# Nanobody variants against a LysR family transcriptional regulator

The target is a LysR family transcriptional regulator from Pseudomonadota.

Target sequence: MFDPRLLRAFVTIFESGSFTAAADKLHLTQSTISQQLARLEESVGHSLIDRTARPLQLTASGEYLIGYAQRILTLQQEAEAVLKDPAGSIPIP

Starting nanobody, numbered sequentially along the chain: QVQLVESGGGLVQAEGSLRLSCLVSGDIGSVYILGWYRQAPGKQREFVARIFNTGTIHYADSVRGRFTISKDNSKKTLYLQMGSLQPEDTAVYYCRLLPLGLYWGQGTQVTVSS

Computed backbone of the complex, before any changes:
């Protein structure tokens, strides 16, 4: 359900305000980022972004998810930074 | 927990200015979206402006160029500077925090006379 790539597409589309800007930021095509959002919406069973609003607005489900999405991505980045430590190993006594 | 308290509303003539404040109390963490919404009599609540913890800002088209959103992290205060006010801006203005966006305070009334 919460694939980090799909969550990042969601957050980036909303914050950037457009699919084109989000695609540029993530180095993806607009069609790829649109498909990633569609996959997330299908997985959660709800639309998350109201595409008819300017600037883009969150749906009720999107408002619920956005804070969790941002926290999940932040925690993932932190965990990955720890694992990329020069030692590259889990401490052993 | 978290509380949002709006202030700064009032009566102002068309073309006038007001600055709204929203005091944010409690621990909101480092990842958040703060925003202003408004509800005019007989209308649904609508988006006005929001600011992301990253500094990214969005405005509704109806206020772009006239309103400025900002925040002061040291005072834990969100601001909305409203300029070139028109009668159509008359509404109750609400502060909002995402993901705590289901909470709406009492709001602050802005009335713009012609």
């Amino acid at each position: 359900m919460f694939d980090p790539r799909l969550l990042r597409a969601f957050v980036t589309i909303f914050e950037s305000g457009s699919f084109t800007a989000a695609a540029d930021k993530l180095h993806l095509t607009q069609s790829t980022i649109s498909q990633q959002l569609a996959r997330l919406e299908e997985s959660v069973g709800h639309s998350l972004i109201d595409r008819t609003a300017r600037p883009l607005q969150l749906t009720a489900s999107g408002e619920y998810l956005i804070g969790y999405a941002q926290r999940i991505l932040t925690l993932q980045q932190e965990a990955e930074a720890v694992l990329k430590d020069p030692a590259g190993s889990i401490p052993i006594p | 927990q978290v509380q949002l308290v709006e202030s700064g509303g009032g009566l102002v003539q068309a073309e006038g200015s007001l600055r709204l404040s929203c005091l944010v109390s409690g621990d909101i963490g480092s990842v958040y979206i703060l925003g202003w919404y408004r509800q005019a009599p007989g209308k649904q609540r609508e988006f006005v402006a929001r600011i992301f913890n990253t500094g990214t800002i969005h405005y509704a088209d109806s206020v772009r160029g006239r309103f400025t959103i900002s925040k002061d992290n040291s005072k834990k205060t969100l601001y909305l500077q409203m300029g070139s006010l028109q009668p159509e801006d008359t509404a109750v203005y609400y502060c909002r925090l995402l993901p705590l966006g289901l909470y709406w305070g009492q709001g602050t009334q802005v009335t713009v006379s012609s």

All structures and binding effects described here come from computation, and none has been measured.

## The CDR loops and the target's helices

The first variant changes the binder's phenylalanine 52 to histidine and proline 99 to tyrosine, and it is a poorer predicted binder than the starting design. Originally, Phe52 in CDR2 rests against the target's Phe14 and Glu15, while Pro99 in CDR3 lies against its Gly67. The variant has no reliable pose, so neither edit can be singled out.

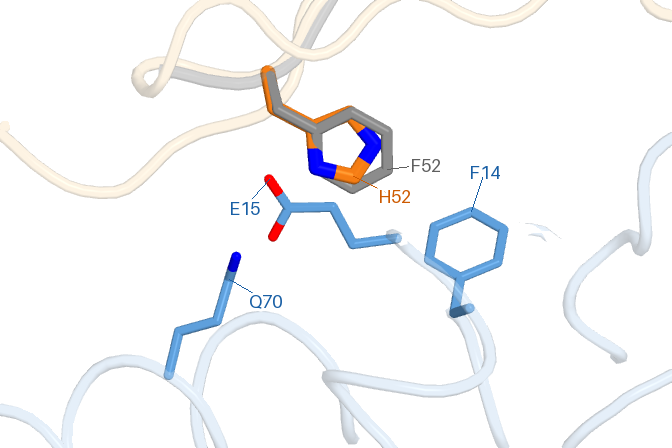
Phenylalanine 52 to histidine, overlaid on the earlier pose near Phe14, Glu15 and Gln70, with the old side chain gray, the new one orange and target residues blue. The close-ups each come from a single predicted structure, whose polar contacts are dashed; a bond that most other predictions lack is treated as absent in the text.

Changing isoleucine 28 to proline in CDR1 is expected to enhance affinity. Neither side chain makes lasting contact with the target, but the neighbors shift. The binder's Val31 leaves the target's Gln70, while its Tyr32 gains a hydrogen bond to Glu15 and settles against Ile66 and Gln70. Proline restricts the backbone and may favor a loop shape that presents Tyr32. This variant becomes the current lead.

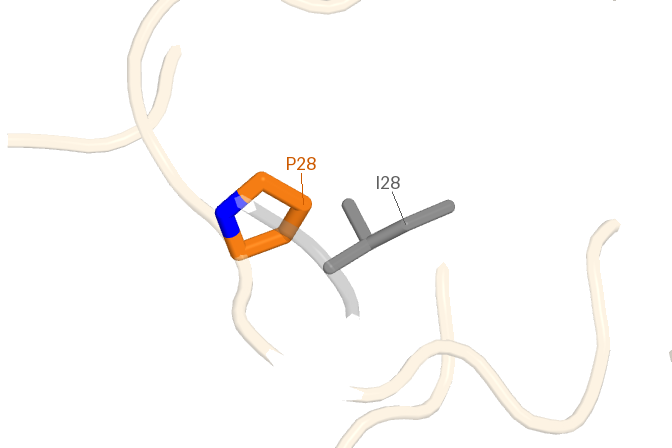
Isoleucine 28 to proline, with no target residue near enough to draw.

With leucine 100 changed to lysine in CDR3, predicted binding is much weaker. Leu100 lies against the target's Tyr68 and Arg71, and the lysine variant cannot be placed with confidence. A positive charge beside Arg71, replacing a nonpolar contact, is a plausible cause.

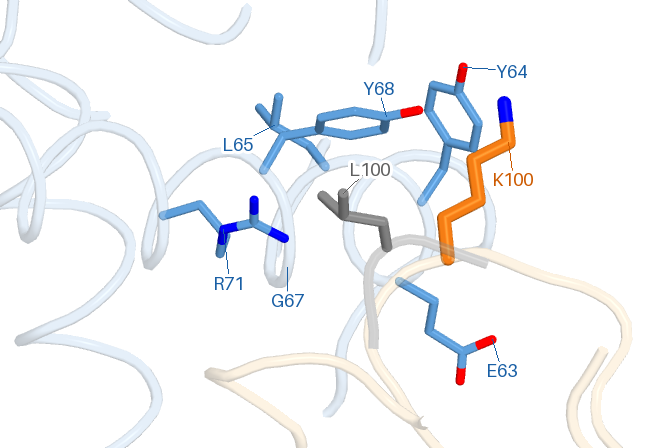
Leucine 100 to lysine, overlaid on the earlier pose near the target's Gly67, Tyr68 and Arg71.

Threonine 54 to asparagine, together with proline 99 to isoleucine, gives a much poorer predicted binder. In CDR2, Asn54 keeps the hydrogen bond to the target's Glu15 but loses threonine's close packing, and the binder's Thr56 loses its own bond to Glu15. Ile99 only grazes the target's Glu63, much as proline grazes Gly67. Disturbed bonding around Glu15 may matter, though the edits are not separated.

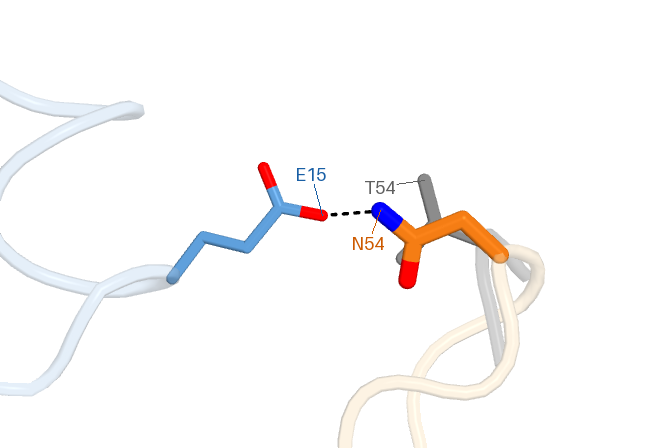
Threonine 54 to asparagine beside the target's Glu15.

The variant combining proline 99 to serine with leucine 100 to phenylalanine is expected to be a stronger binder. Ser99 still just brushes the target's Gly67, and Phe100 covers Tyr68 and Arg71 as leucine does, with a ring that could suit both aromatic and guanidinium neighbors. The binder's Leu98 gains contact with Ile66 and Val31 returns to Gln70, while Tyr32 loses its contacts with Glu15, Ile66 and Gln70. Either edit could be responsible, and both join Pro28 in the current lead.

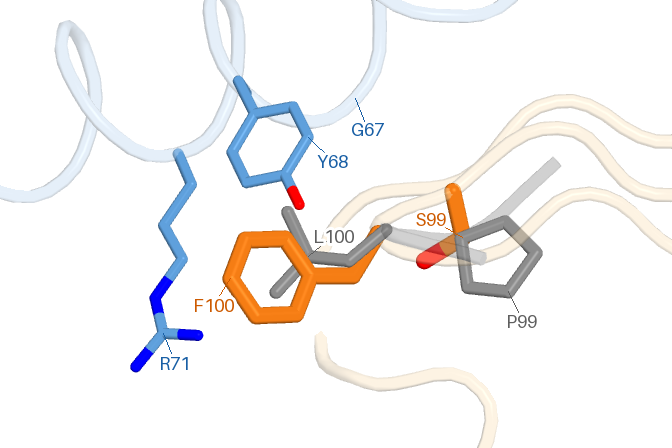
Leucine 100 to phenylalanine and proline 99 to serine beside the target's Gly67, Tyr68 and Arg71.

## Around the target's Glu63 and Glu15

Changing phenylalanine 52 to tryptophan and arginine 96 to histidine is expected to reduce affinity sharply. In the current lead, Phe52 meets the target's Phe14 and Glu15, and Arg96 in CDR3 forms a salt bridge with Glu63. No dependable pose emerges for the variant. Tryptophan may crowd its site, and the shorter, mostly neutral histidine is unlikely to replace the salt bridge.

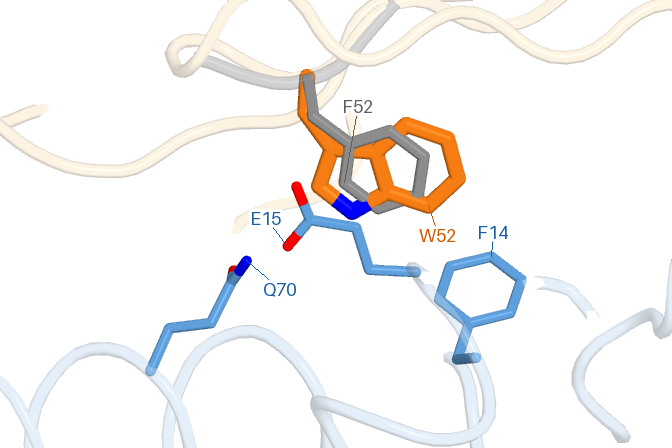
Phenylalanine 52 to tryptophan, overlaid on the earlier pose near the target's Phe14, Glu15 and Gln70.

Leucine 98 to alanine, on its own, makes predicted binding much weaker. The binder's Leu98 sits against the target's Glu63 and Ile66, and with alanine the pose becomes uncertain. A methyl group probably cannot fill the space, which suggests that leucine's nonpolar bulk helps seat CDR3 on this helix.

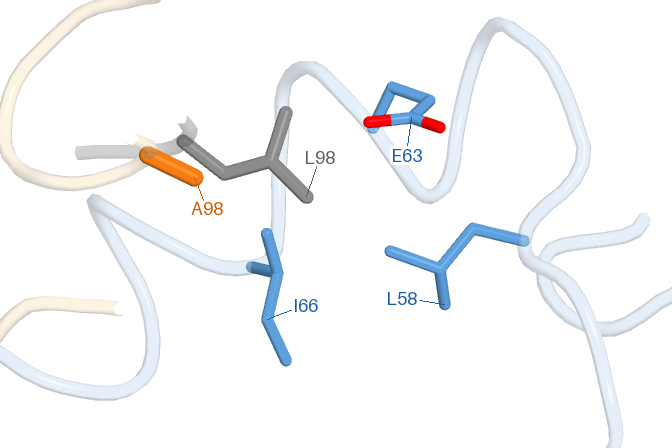
Leucine 98 to alanine near the target's Leu58, Glu63 and Ile66.

A much poorer predicted binder results from threonine 54 to histidine with leucine 102 to tyrosine. In the current lead, Thr54 hydrogen bonds to the target's Glu15, and Leu102 in CDR3 leans on Glu63. Both replacements add rings that may be hard to accommodate, but without a trustworthy pose the cause stays open.

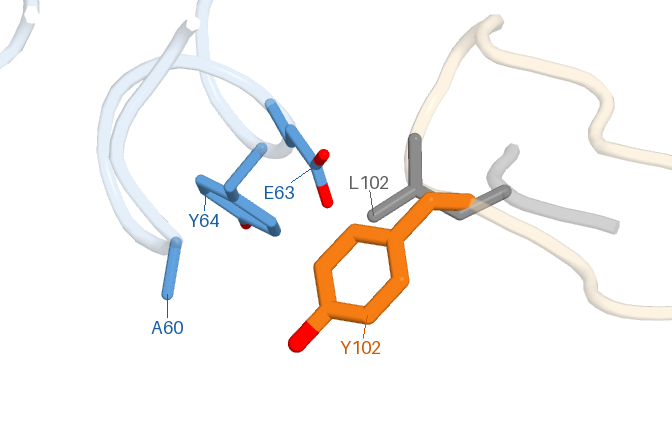
Leucine 102 to tyrosine near the target's Ala60, Glu63 and Tyr64.

## The loop around Gln57 and the adjoining helix

Arginine 50 to methionine, paired with serine 99 to aspartate, is expected to reduce affinity. Met50 in CDR2 preserves arginine's contact with the target's Phe14 but cannot donate its hydrogen bond to Gln57. Asp99 lightly touches Gly67 and now Glu63, where like charges may repel, and the binder's Leu98 slips off Ile66. Either edit could account for the loss.

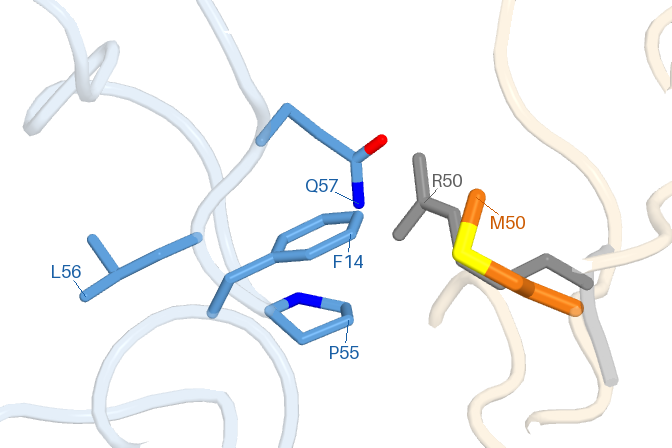
Arginine 50 to methionine near the target's Phe14, Pro55, Leu56 and Gln57.

When tyrosine 59 goes to arginine and leucine 98 to arginine, the variant is expected to be a much weaker binder. Position 59 in CDR2 hardly reaches the target's Pro55 with either residue. Arg98 keeps contact with Ile66 and forms both a salt bridge and a backbone hydrogen bond with Glu63. However, the binder's Ile33 loses Phe14, and both its framework Phe47 and its Arg50 lose Gln57. The new polar contacts may come at the cost of the wider fit.

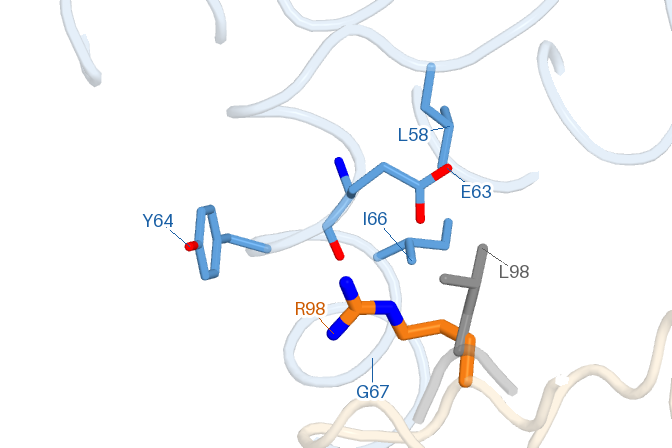
Leucine 98 to arginine near the target's Leu58, Glu63 and Ile66.

Predicted binding is much weaker with leucine 98 to asparagine and serine 99 to tyrosine. Asn98 hydrogen bonds to the side chain and backbone of the target's Glu63 and still touches Ile66. Tyr99 reaches Arg71, as does the binder's Val31. These added contacts do not explain the decline. One possibility, consistent with the alanine and arginine variants, is that position 98 needs a sizable nonpolar side chain.

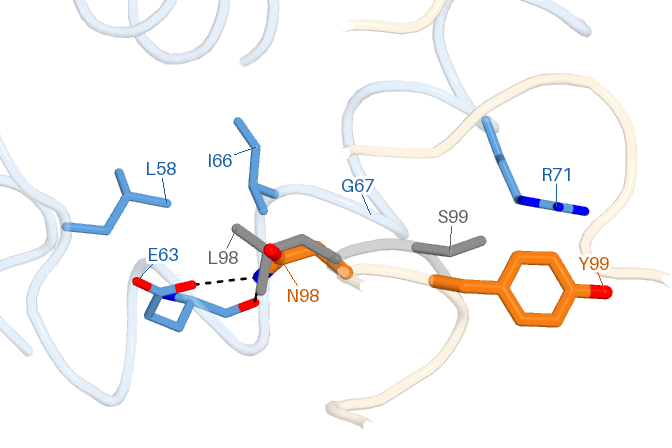
Leucine 98 to asparagine and serine 99 to tyrosine near the target's Glu63, Ile66, Gly67 and Arg71.

## CDR2 at Phe14 and Glu15

Phenylalanine 52 to histidine, now as a single edit, yields a poorer predicted binder. His52 retains contact with the target's Phe14 and Glu15. The binder's Arg50 gains a hydrogen bond to the backbone of Leu56, while its His58 stops resting against Glu15. The smaller, more polar ring probably complements Phe14 less well. Taken with the tryptophan variant, this suggests that both size and nonpolar character matter here.

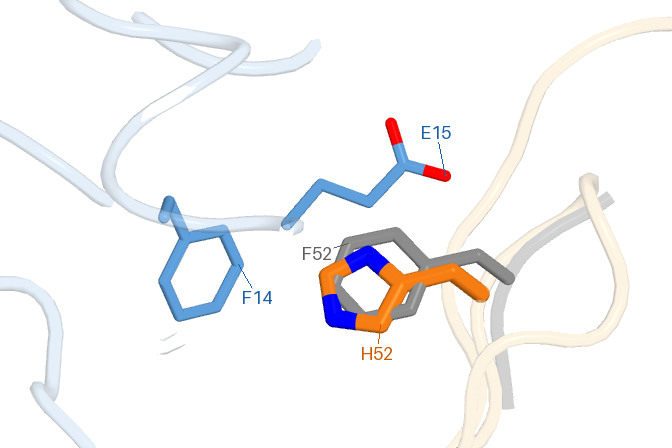
Phenylalanine 52 to histidine beside the target's Phe14 and Glu15.

The pairing of threonine 54 to glutamate and histidine 58 to arginine is expected to reduce affinity greatly. In the current lead, Thr54 bonds to the target's Glu15, while His58 bonds to that residue's backbone and lies against Glu15 and Pro55. The variant has no convincing pose. Glu54 would swap a hydrogen bond donor for a negative charge beside Glu15, and arginine may fit poorly in place of the ring.

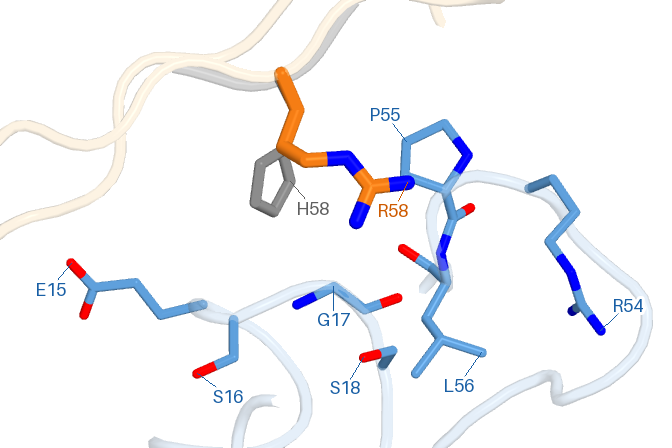
Histidine 58 to arginine, overlaid on the earlier pose near the target's Glu15, Ser16, Pro55 and Leu56.

## CDR1 and the helix face at Arg71

Isoleucine 33 to leucine with phenylalanine 100 to threonine produces a better predicted binder. Leu33 in CDR1 keeps the contact with the target's Phe14, and Thr100 adds Gly67 to the contacts with Tyr68 and Arg71. The binder's Tyr32 moves onto Phe14 and Ile66, while Val31 leaves Gln70 and Leu98 leaves Ile66. A compact threonine may let CDR3 approach the helix closely, and leucine may help position Tyr32, but their effects cannot be separated. Both edits enter the current lead.

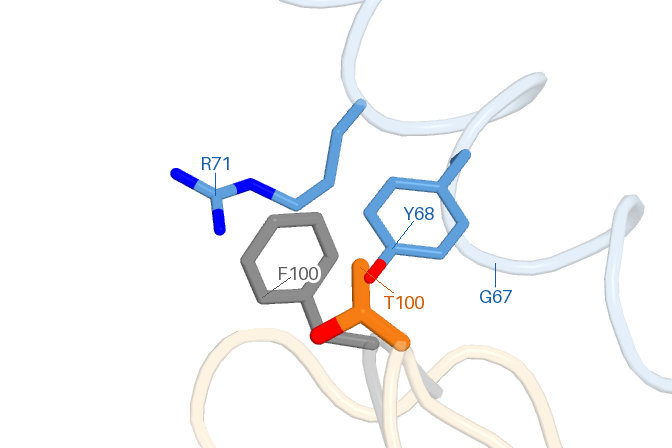
Phenylalanine 100 to threonine beside the target's Gly67, Tyr68 and Arg71.

Changing threonine 56 to phenylalanine and threonine 100 to histidine makes a much poorer predicted binder. Phe56 gives up threonine's hydrogen bond and packing with the target's Glu15 and merely skims Lys25. The binder's Thr54 also loses Glu15, although Tyr32 now bonds to it and lies against it. His100 trades packing along Gly67, Tyr68 and Arg71 for a hydrogen bond to Arg71. Both patches are disrupted, so either edit may contribute.

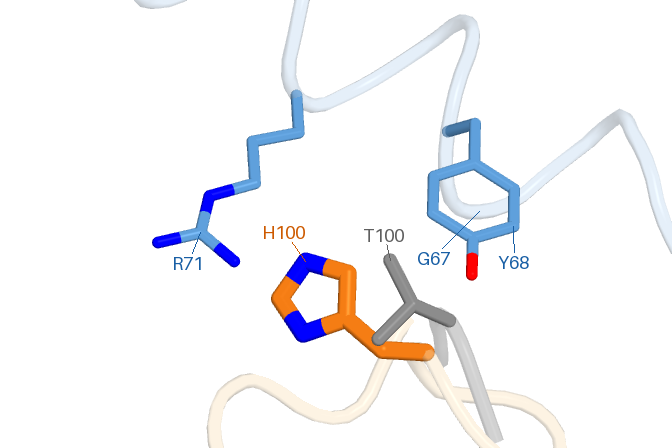
Threonine 100 to histidine beside the target's Gly67, Tyr68 and Arg71.

With serine 30 changed to leucine in CDR1, predicted binding is essentially unchanged. Ser30 has no persistent target contact, and Leu30 only brushes the target's Arg71, probably too lightly to matter. The current lead keeps serine.

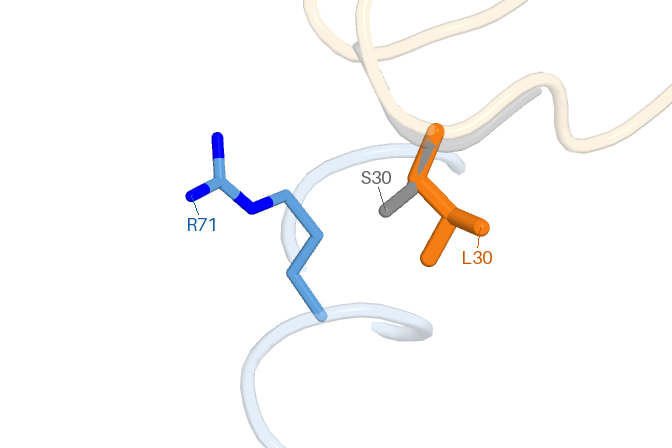
Serine 30 to leucine near the target's Arg71.

## What this target wants from a binder

The best design overall carries isoleucine 28 to proline, isoleucine 33 to leucine, proline 99 to serine and leucine 100 to threonine. It is a much better predicted binder than the starting design, with a confidently modelled interface.

Final sequence: QVQLVESGGGLVQAEGSLRLSCLVSGDPGSVYLLGWYRQAPGKQREFVARIFNTGTIHYADSVRGRFTISKDNSKKTLYLQMGSLQPEDTAVYYCRLLSTGLYWGQGTQVTVSS

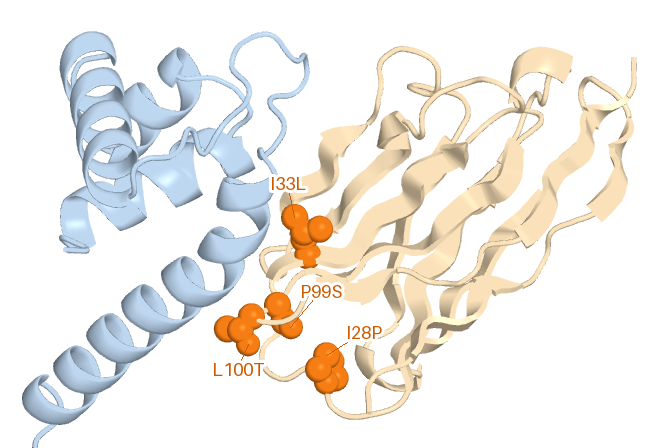
The final complex, with the target pale blue, the binder pale orange and side chains that differ from the start as orange spheres.

The predictions favor nonpolar cover for the target's Phe14, supplied by the binder's Leu33, Phe52 and Tyr32, with the tyrosine also reaching Val11, Ile66 and Gln70. Proline at position 28 appears to help indirectly. The target's Glu15 is served by hydrogen bonds from the small hydroxyl side chains of Thr54 and Thr56, and from His58 to its backbone. The binder's Arg50 touches Phe14 and bonds to Gln57, while Phe47 rests on Pro55 and Gln57.

At the target's Glu63, the predictions favor a salt bridge from Arg96 with packing from Leu98 and Leu102. The binder's position 100 should carry an uncharged side chain that lies against Tyr68 and Arg71, such as threonine, leucine or phenylalanine. Serine is compatible at position 99.

The clearest edits to avoid, each tested alone, are alanine at 98, lysine at 100 and histidine at 52. Evidence from paired edits also argues, less firmly, against replacing threonine 54 or 56, removing arginine 50 or 96, or putting a polar residue at 98. An extra hydrogen bond or salt bridge does not ensure stronger predicted binding, especially when established contacts are lost elsewhere.